# Reshaping a minibinder for an antirestriction protein

The target, an antirestriction protein from Enterobacteriaceae: TERYAQTDTRRFTGMDFIMTNSLPMSSDLSLNTPLVATRFDGENQYPFLLWLYGAEYMFIADKVTRQFMGRMCDAYKPGTQWIAYKVGESSGFMVPETHEIMYLEWGLNYFNANVSPEAAGIIVTLFAMQWCFERTCKNGEDDMGEKIVAAMDELKRYAGTLSESRRIFEAID

The starting design, a 66-residue minibinder: MKRRKPTPEELEKLAELHKAFVKIINNGDLSDDRSDELFEKIVEAFEENPDYAELIEGISKALEKA

A model of the two together, with the target as the first chain:
Amino acid sequence: TERYAQTDTRRFTGMDFIMTNSLPMSSDLSLNTPLVATRFDGENQYPFLLWLYGAEYMFIADKVTRQFMGRMCDAYKPGTQWIAYKVGESSGFMVPETHEIMYLEWGLNYFNANVSPEAAGIIVTLFAMQWCFERTCKNGEDDMGEKIVAAMDELKRYAGTLSESRRIFEAID
Amino acid sequence: MKRRKPTPEELEKLAELHKAFVKIINNGDLSDDRSDELFEKIVEAFEENPDYAELIEGISKALEKA
């Protein structure tokens, strides 16, 4: 896990962005700022979950994340500890604390692959974020939904920089 | 259902409940069926209790049964 916690915290101050002419977008995007994953330090995960998902979703997102891991990975052991990582200003993910390559299966998109624990964690976090986003839509919780979409977008940007990017995006497609 | 931001006191109580929740679901003796039942009770508590005092009590009751 230490290799994932090593970060370059310097930020490029230049603002570059890609915009479509048909969509209004925030001018505060920083396409040249490197996204880094920084381990969240703490004896427990509630401050990370509260920060990422808010009070309404901190329990739900945590359970759904672990539930997706168990559904996708037959070898996953429920007592496994998890490590939280912050990504950028508004996103993050959780990783099961194991040294072993994880074989994931997801029948809905015919995905199966061996991945690192980091990639597995990102995949199940994105699934949980999608699940939570859909619930915010059902419940009319627009502010929380926008927060979760922003977190998903930022986590996907981080995932795009990884050597396992292709497998991560195949899993969530 | 739109819920106001919790006060610092309400956050502290929710945080303690979350610690208990994590200990329960990380317990290797808890079956998948029991874990799913706990999750359903947690979701139910959020859906049925817009007031934080009632929400906290609902979560606490769900955890005590686990």

The site was mostly helical. Target residues Y46, L49, L50, F59, I60 and V64 offered a hydrophobic surface, bordered by the charges of E56, D62, K63, R66 and R135. The binder met it mainly with its first two helices. All structures and binding effects here were computed, and none was measured in an experiment. Each candidate was built from the best design so far and compared with it.

1. P6Y was predicted to be harmful. In the binder's opening loop, P6 had rested against target A55, and with tyrosine there the complex could not be modelled reliably. Proline is compact and stiffens a backbone, so the swap may have both loosened the loop and crowded it. P6 stayed.

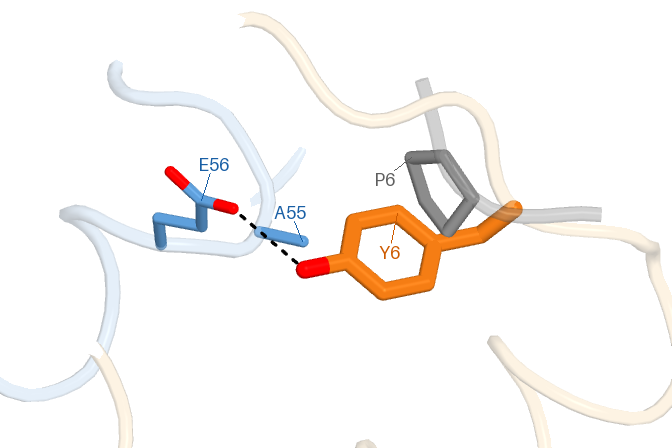
P6Y near target A55 and E56, with the old side chain in gray, the new one in orange and target residues in blue. In every panel, a dashed line is a polar contact in that particular model; the text follows the consensus of the predictions, so the two can differ.

2. L11F/L17K/N26H ranked far lower and was discarded. All three sat in helix 1, where L11 had met target L50, L17 had met target F59, and N26 had hydrogen-bonded to target R66. The new binding mode was uncertain. Extra bulk, a charge beside an aromatic ring and an altered hydrogen-bonding group were all plausible causes, and none could be singled out.

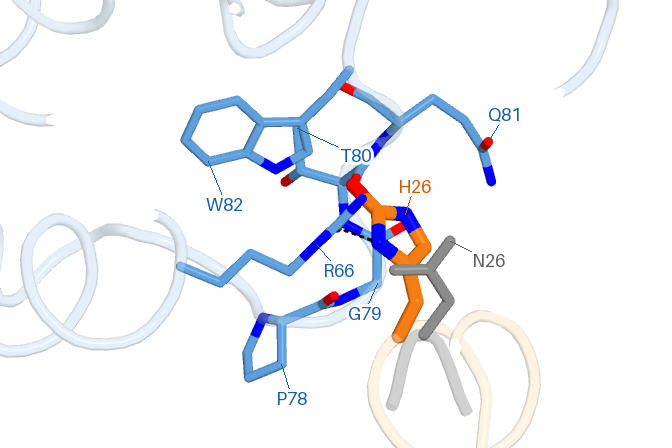
N26H beside target R66 and the stretch from P78 to W82.

3. M1R left predicted affinity about the same. The binder's first methionine had no stable contact, and arginine only brushed target N139 and E141. A loose chain end probably had little to contribute either way, and M1 was retained.

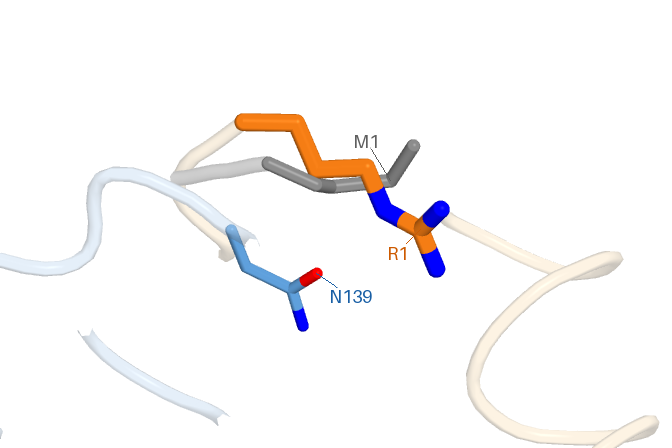
M1R with target N139.

4. F21P brought a predicted loss. From helix 1, F21 had lain against target F59 and K63, and the variant had no dependable placement. Proline removes the aromatic surface and lacks the backbone NH that a helix uses for hydrogen bonding, so either effect could have been responsible. F21 remained.

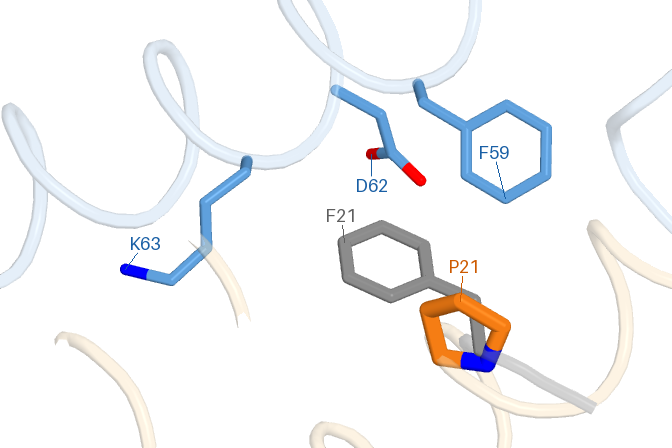
F21P laid onto the earlier design's pose, with target F59, D62 and K63.

5. F46I was predicted to be harmless, with no clear benefit, and was not adopted. In helix 2, binder F46 had contacted target E56 and F59, whereas isoleucine reached only E56. Elsewhere, binder N26 settled against target G79 and binder E47 hydrogen-bonded to target N139, perhaps offsetting the loss.

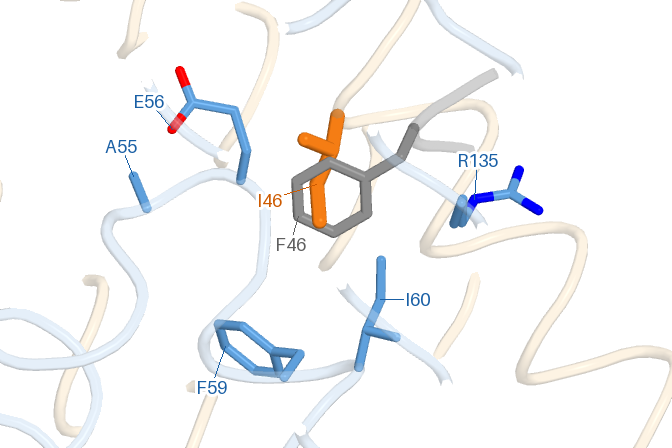
F46I among target A55, E56, F59, I60 and R135.

6. F46R ranked lower and was dropped. The ring that had met target E56 and F59 gave way to a flexible, charged chain, and the model no longer placed the binder with confidence. Although the acidic E56 might seem a natural partner, arginine probably suited this partly hydrophobic spot less well than phenylalanine or isoleucine.

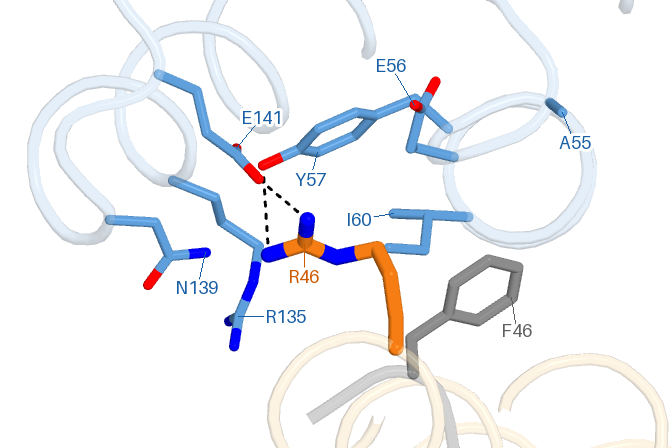
F46R with target residues including E56, Y57, I60 and R135.

7. I42V made no real difference to the ranking. The smaller side chain in helix 2 still touched target F59, suggesting that isoleucine's extra carbon was dispensable. Binder I25 gained contact with target K63, and binder N26 formed a backbone hydrogen bond with target G79, but the best design so far stood.

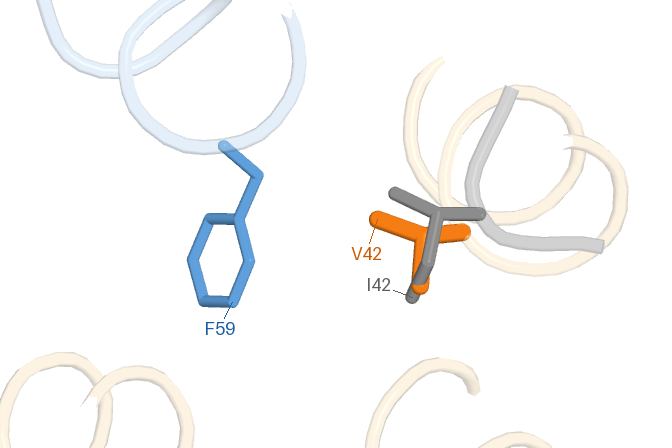
I42V next to target F59.

8. With K2R/L14I/H18Q, predicted affinity was lower, and the binder's position became uncertain. Binder K2 had lacked a steady partner, and L14 had only grazed target M58 and F59. H18, in helix 1, had nestled among target Q45, Y46, L49, M58 and F59 while hydrogen-bonding to D62. Losing that ring was the likeliest cause, though it was not tested alone. All three were set aside.

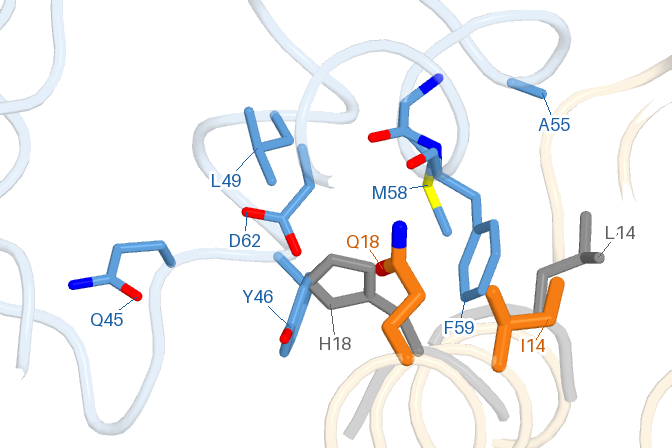
H18Q and L14I with target residues including Y46, L49, M58, F59 and D62.

9. F46Y produced a large predicted gain and became the best design so far. Where binder F46 had touched target E56 and F59, tyrosine lay against E56 and I60 and hydrogen-bonded to the backbone of A55. Binder Y52, in helix 3, also joined in, contacting target A55 and hydrogen-bonding to E56. Tyrosine apparently kept the nonpolar surface this position favored while adding a polar anchor that phenylalanine and isoleucine could not supply.

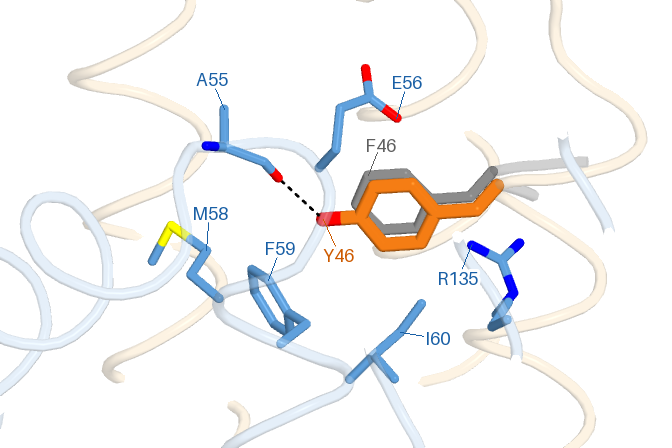
F46Y with target A55, E56, M58, F59, I60 and R135.

10. R3M was predicted to be very harmful and was rejected. From the opening loop, binder R3 had formed a salt bridge with target E56, which uncharged methionine merely skimmed. The hydrogen bond from binder Y52 to E56 vanished too, although binder Y46 picked up target F59. The charge pair seemed to help organize this whole corner of the interface.

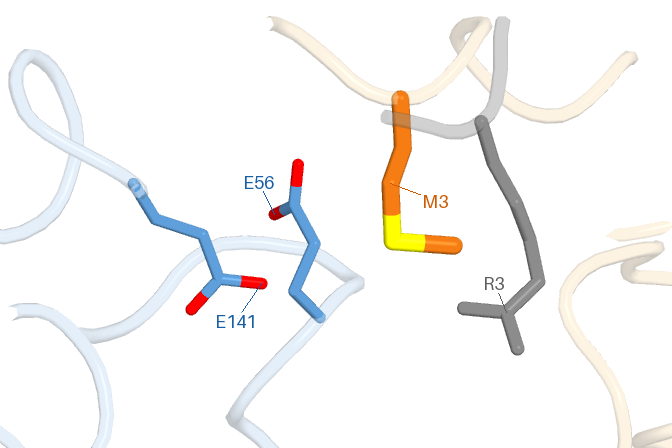
R3M near target E56 and E141.

11. L17Y/H18M/S35E ranked much lower and was not kept. Binder L17 had been in light contact with target F59, H18 had combined hydrophobic contacts with its bond to target D62, and S35 in helix 2 had hydrogen-bonded to target K63. No trustworthy complex emerged. Methionine cannot reproduce histidine's hydrogen bond, which again pointed to H18, but the other substitutions may have shared the blame.

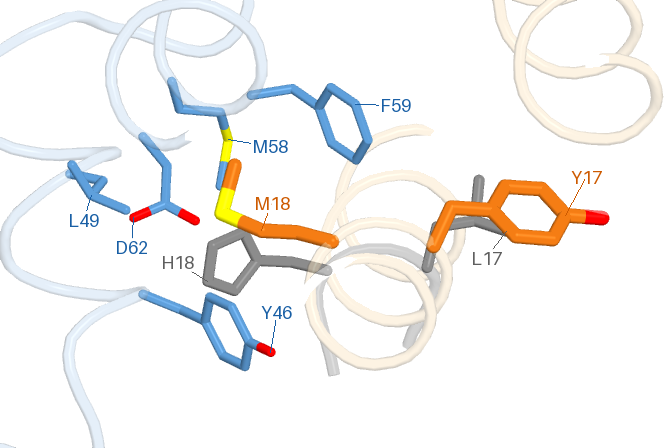
H18M and L17Y with target Y46, L49, M58, F59 and D62.

12. K19R/F39Y/E47I gave a large predicted loss and was abandoned. Binder K19 had only brushed target N44, but in helix 2, F39 had fitted against target I60, K63, V64 and W131, and E47 had paired with target R135. The variant's binding mode was unresolved. A hydroxyl in a greasy patch or the loss of a salt bridge could each have been costly.

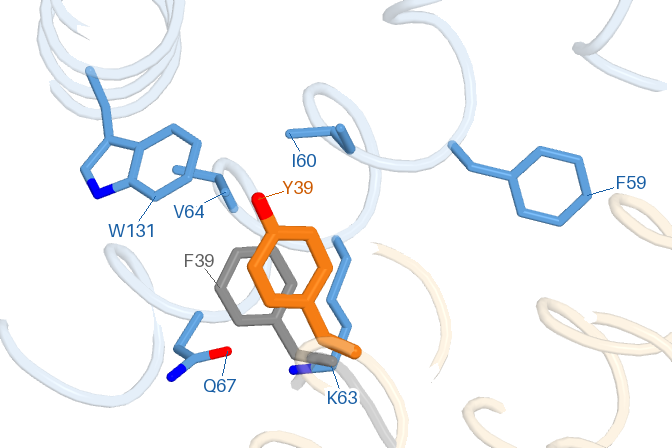
F39Y laid onto the earlier design's pose, with target residues including I60, K63, V64 and W131.

13. A15G was predicted to be helpful and was carried forward. In helix 1, A15 had pressed against target Y46, while glycine made only faint contact. The contacts did not explain the gain. Glycine usually destabilizes helices, but removing the methyl group may have eased a tight fit against the target's ring.

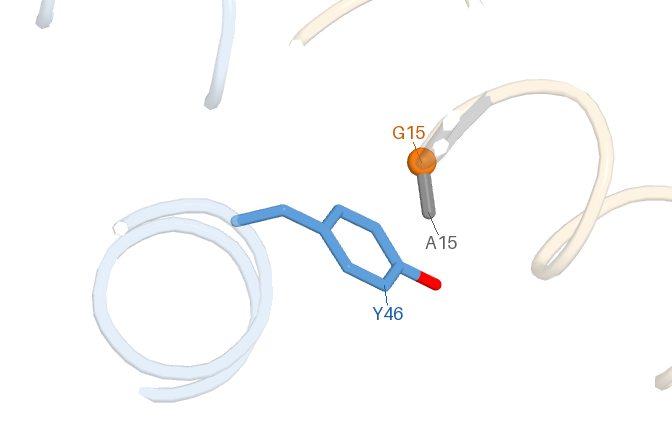
A15G beside target Y46, with the old binder laid onto the new pose.

14. For I42V/V43M/S60A, predicted affinity was higher, and all three entered the best design so far. In helix 2, V42 kept the contact with target F59, while M43 traded valine's firm contact with target I60 for light ones with I60, W131 and R135. Binder position 60, in helix 3, had no steady partner before or after. Binder N26 gained hydrogen bonds to the backbone of target G79 and T80. Binder D36 exchanged a hydrogen bond to target Q67 for a salt bridge with K63, and binder F39 lost target W131. A small shift in seating may have helped, but no single substitution could be credited, and I42V alone had been neutral in an earlier design.

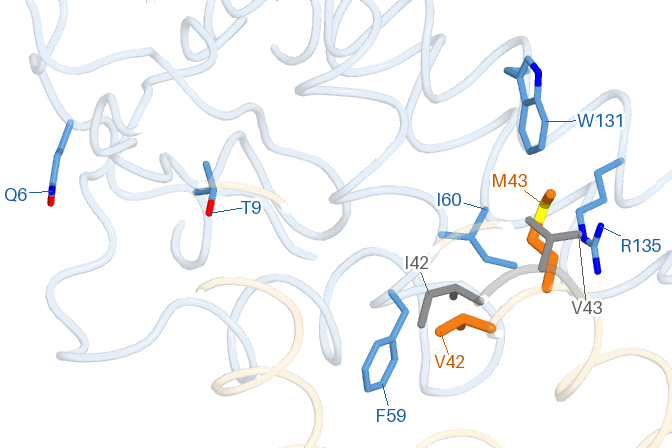
V43M and I42V with target residues including F59, I60, W131 and R135.

15. M1K/F39G/E47D ranked lower and was left behind. Binder K1 hardly engaged the target, and D47 preserved the salt bridge to target R135 but not the hydrogen bond to N139. Where F39 had covered target I60, K63 and V64, glycine only grazed K63. Binder F21 and I25 also lost target K63, and I25 lost R66. New contacts, including a salt bridge from binder E40 to target K63, did not make up the difference. The missing ring was the leading suspect.

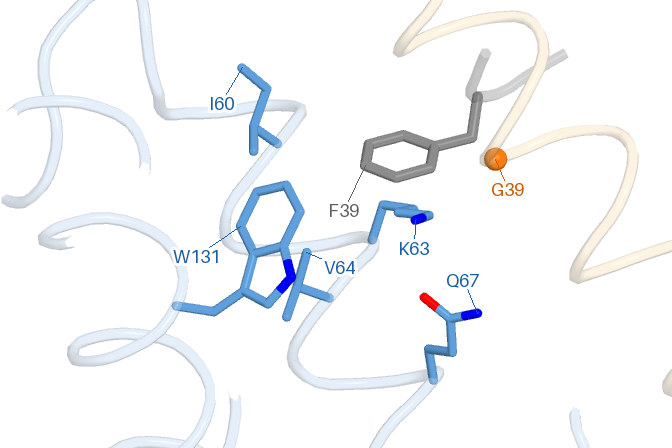
F39G with target I60, K63, V64, Q67 and W131.

16. D32E caused a steep predicted loss, so D32 stayed. Neither acid at this helix 2 position had a steady target contact, yet binder L17 lost target F59, and binder I25 lost target K63 and R66. The effect was presumably indirect. Aspartate near the start of a helix can stabilize local structure in ways the longer glutamate cannot, though the contacts did not establish this.

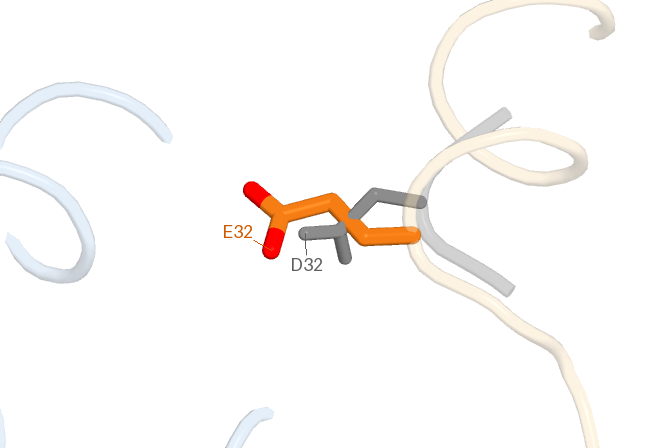
D32E, with no target residue close enough to be drawn.

17. F39G by itself was predicted to be harmful and was not retained. Helix 2 again gave up its hold on target I60 and V64, and the contacts of binder F21 and I25 with target K63 disappeared, as did that of I25 with R66. Gains at target A55, M58 and D62 did not compensate. This substitution was enough to lower the ranking, suggesting that the ring both covered the patch and supported its neighbors.

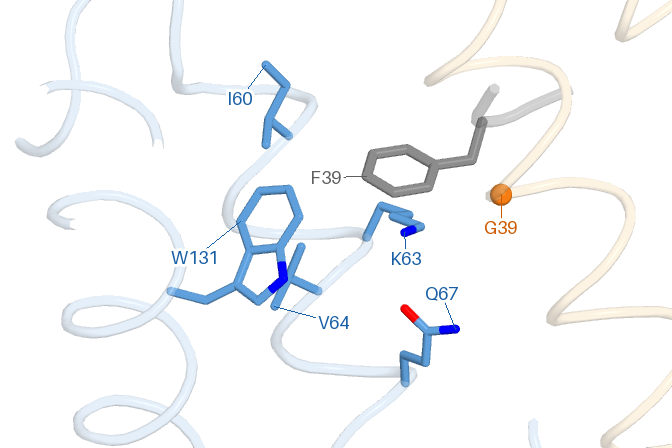
F39G with target I60, K63, V64, Q67 and W131.

The best design overall came from candidate 14 and carried A15G/I42V/V43M/F46Y/S60A. It ranked far higher than the start, with a confidently predicted interface.

Its sequence: MKRRKPTPEELEKLGELHKAFVKIINNGDLSDDRSDELFEKVMEAYEENPDYAELIEGIAKALEKA

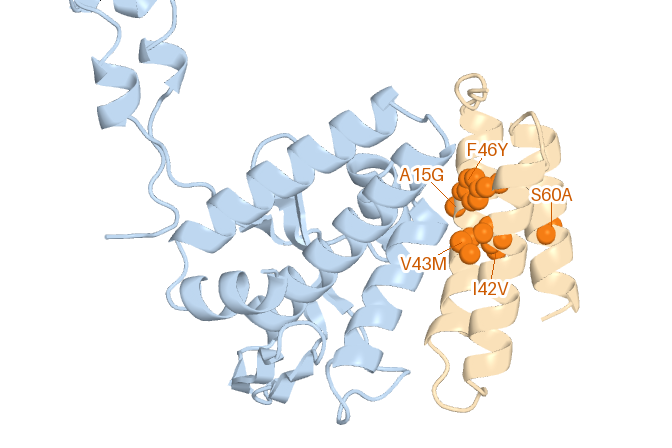
The whole final complex, with the target in pale blue, the binder in pale orange and the side chains that differ from the start as orange spheres.

For this target, the predictions favor hydrophobic cover over F59, I60 and V64, supplied by binder F21, F39 and a valine or isoleucine at 42. At binder position 46 they favor tyrosine, which can also bond to the backbone of target A55, and at position 15 they prefer glycine to alanine.

Around that core, they favor a positive charge at binder position 3 to pair with target E56. Binder H18 with target D62, N26 with target R66 and the G79 loop, and E47 with target R135 also look worth preserving, although these residues were only changed alongside others.

The predictions argue against proline at binder position 21, glycine at 39, arginine at 46 and tyrosine at 6. They also favor leaving binder D32 alone, since even a conservative substitution without a direct contact carried a large predicted cost.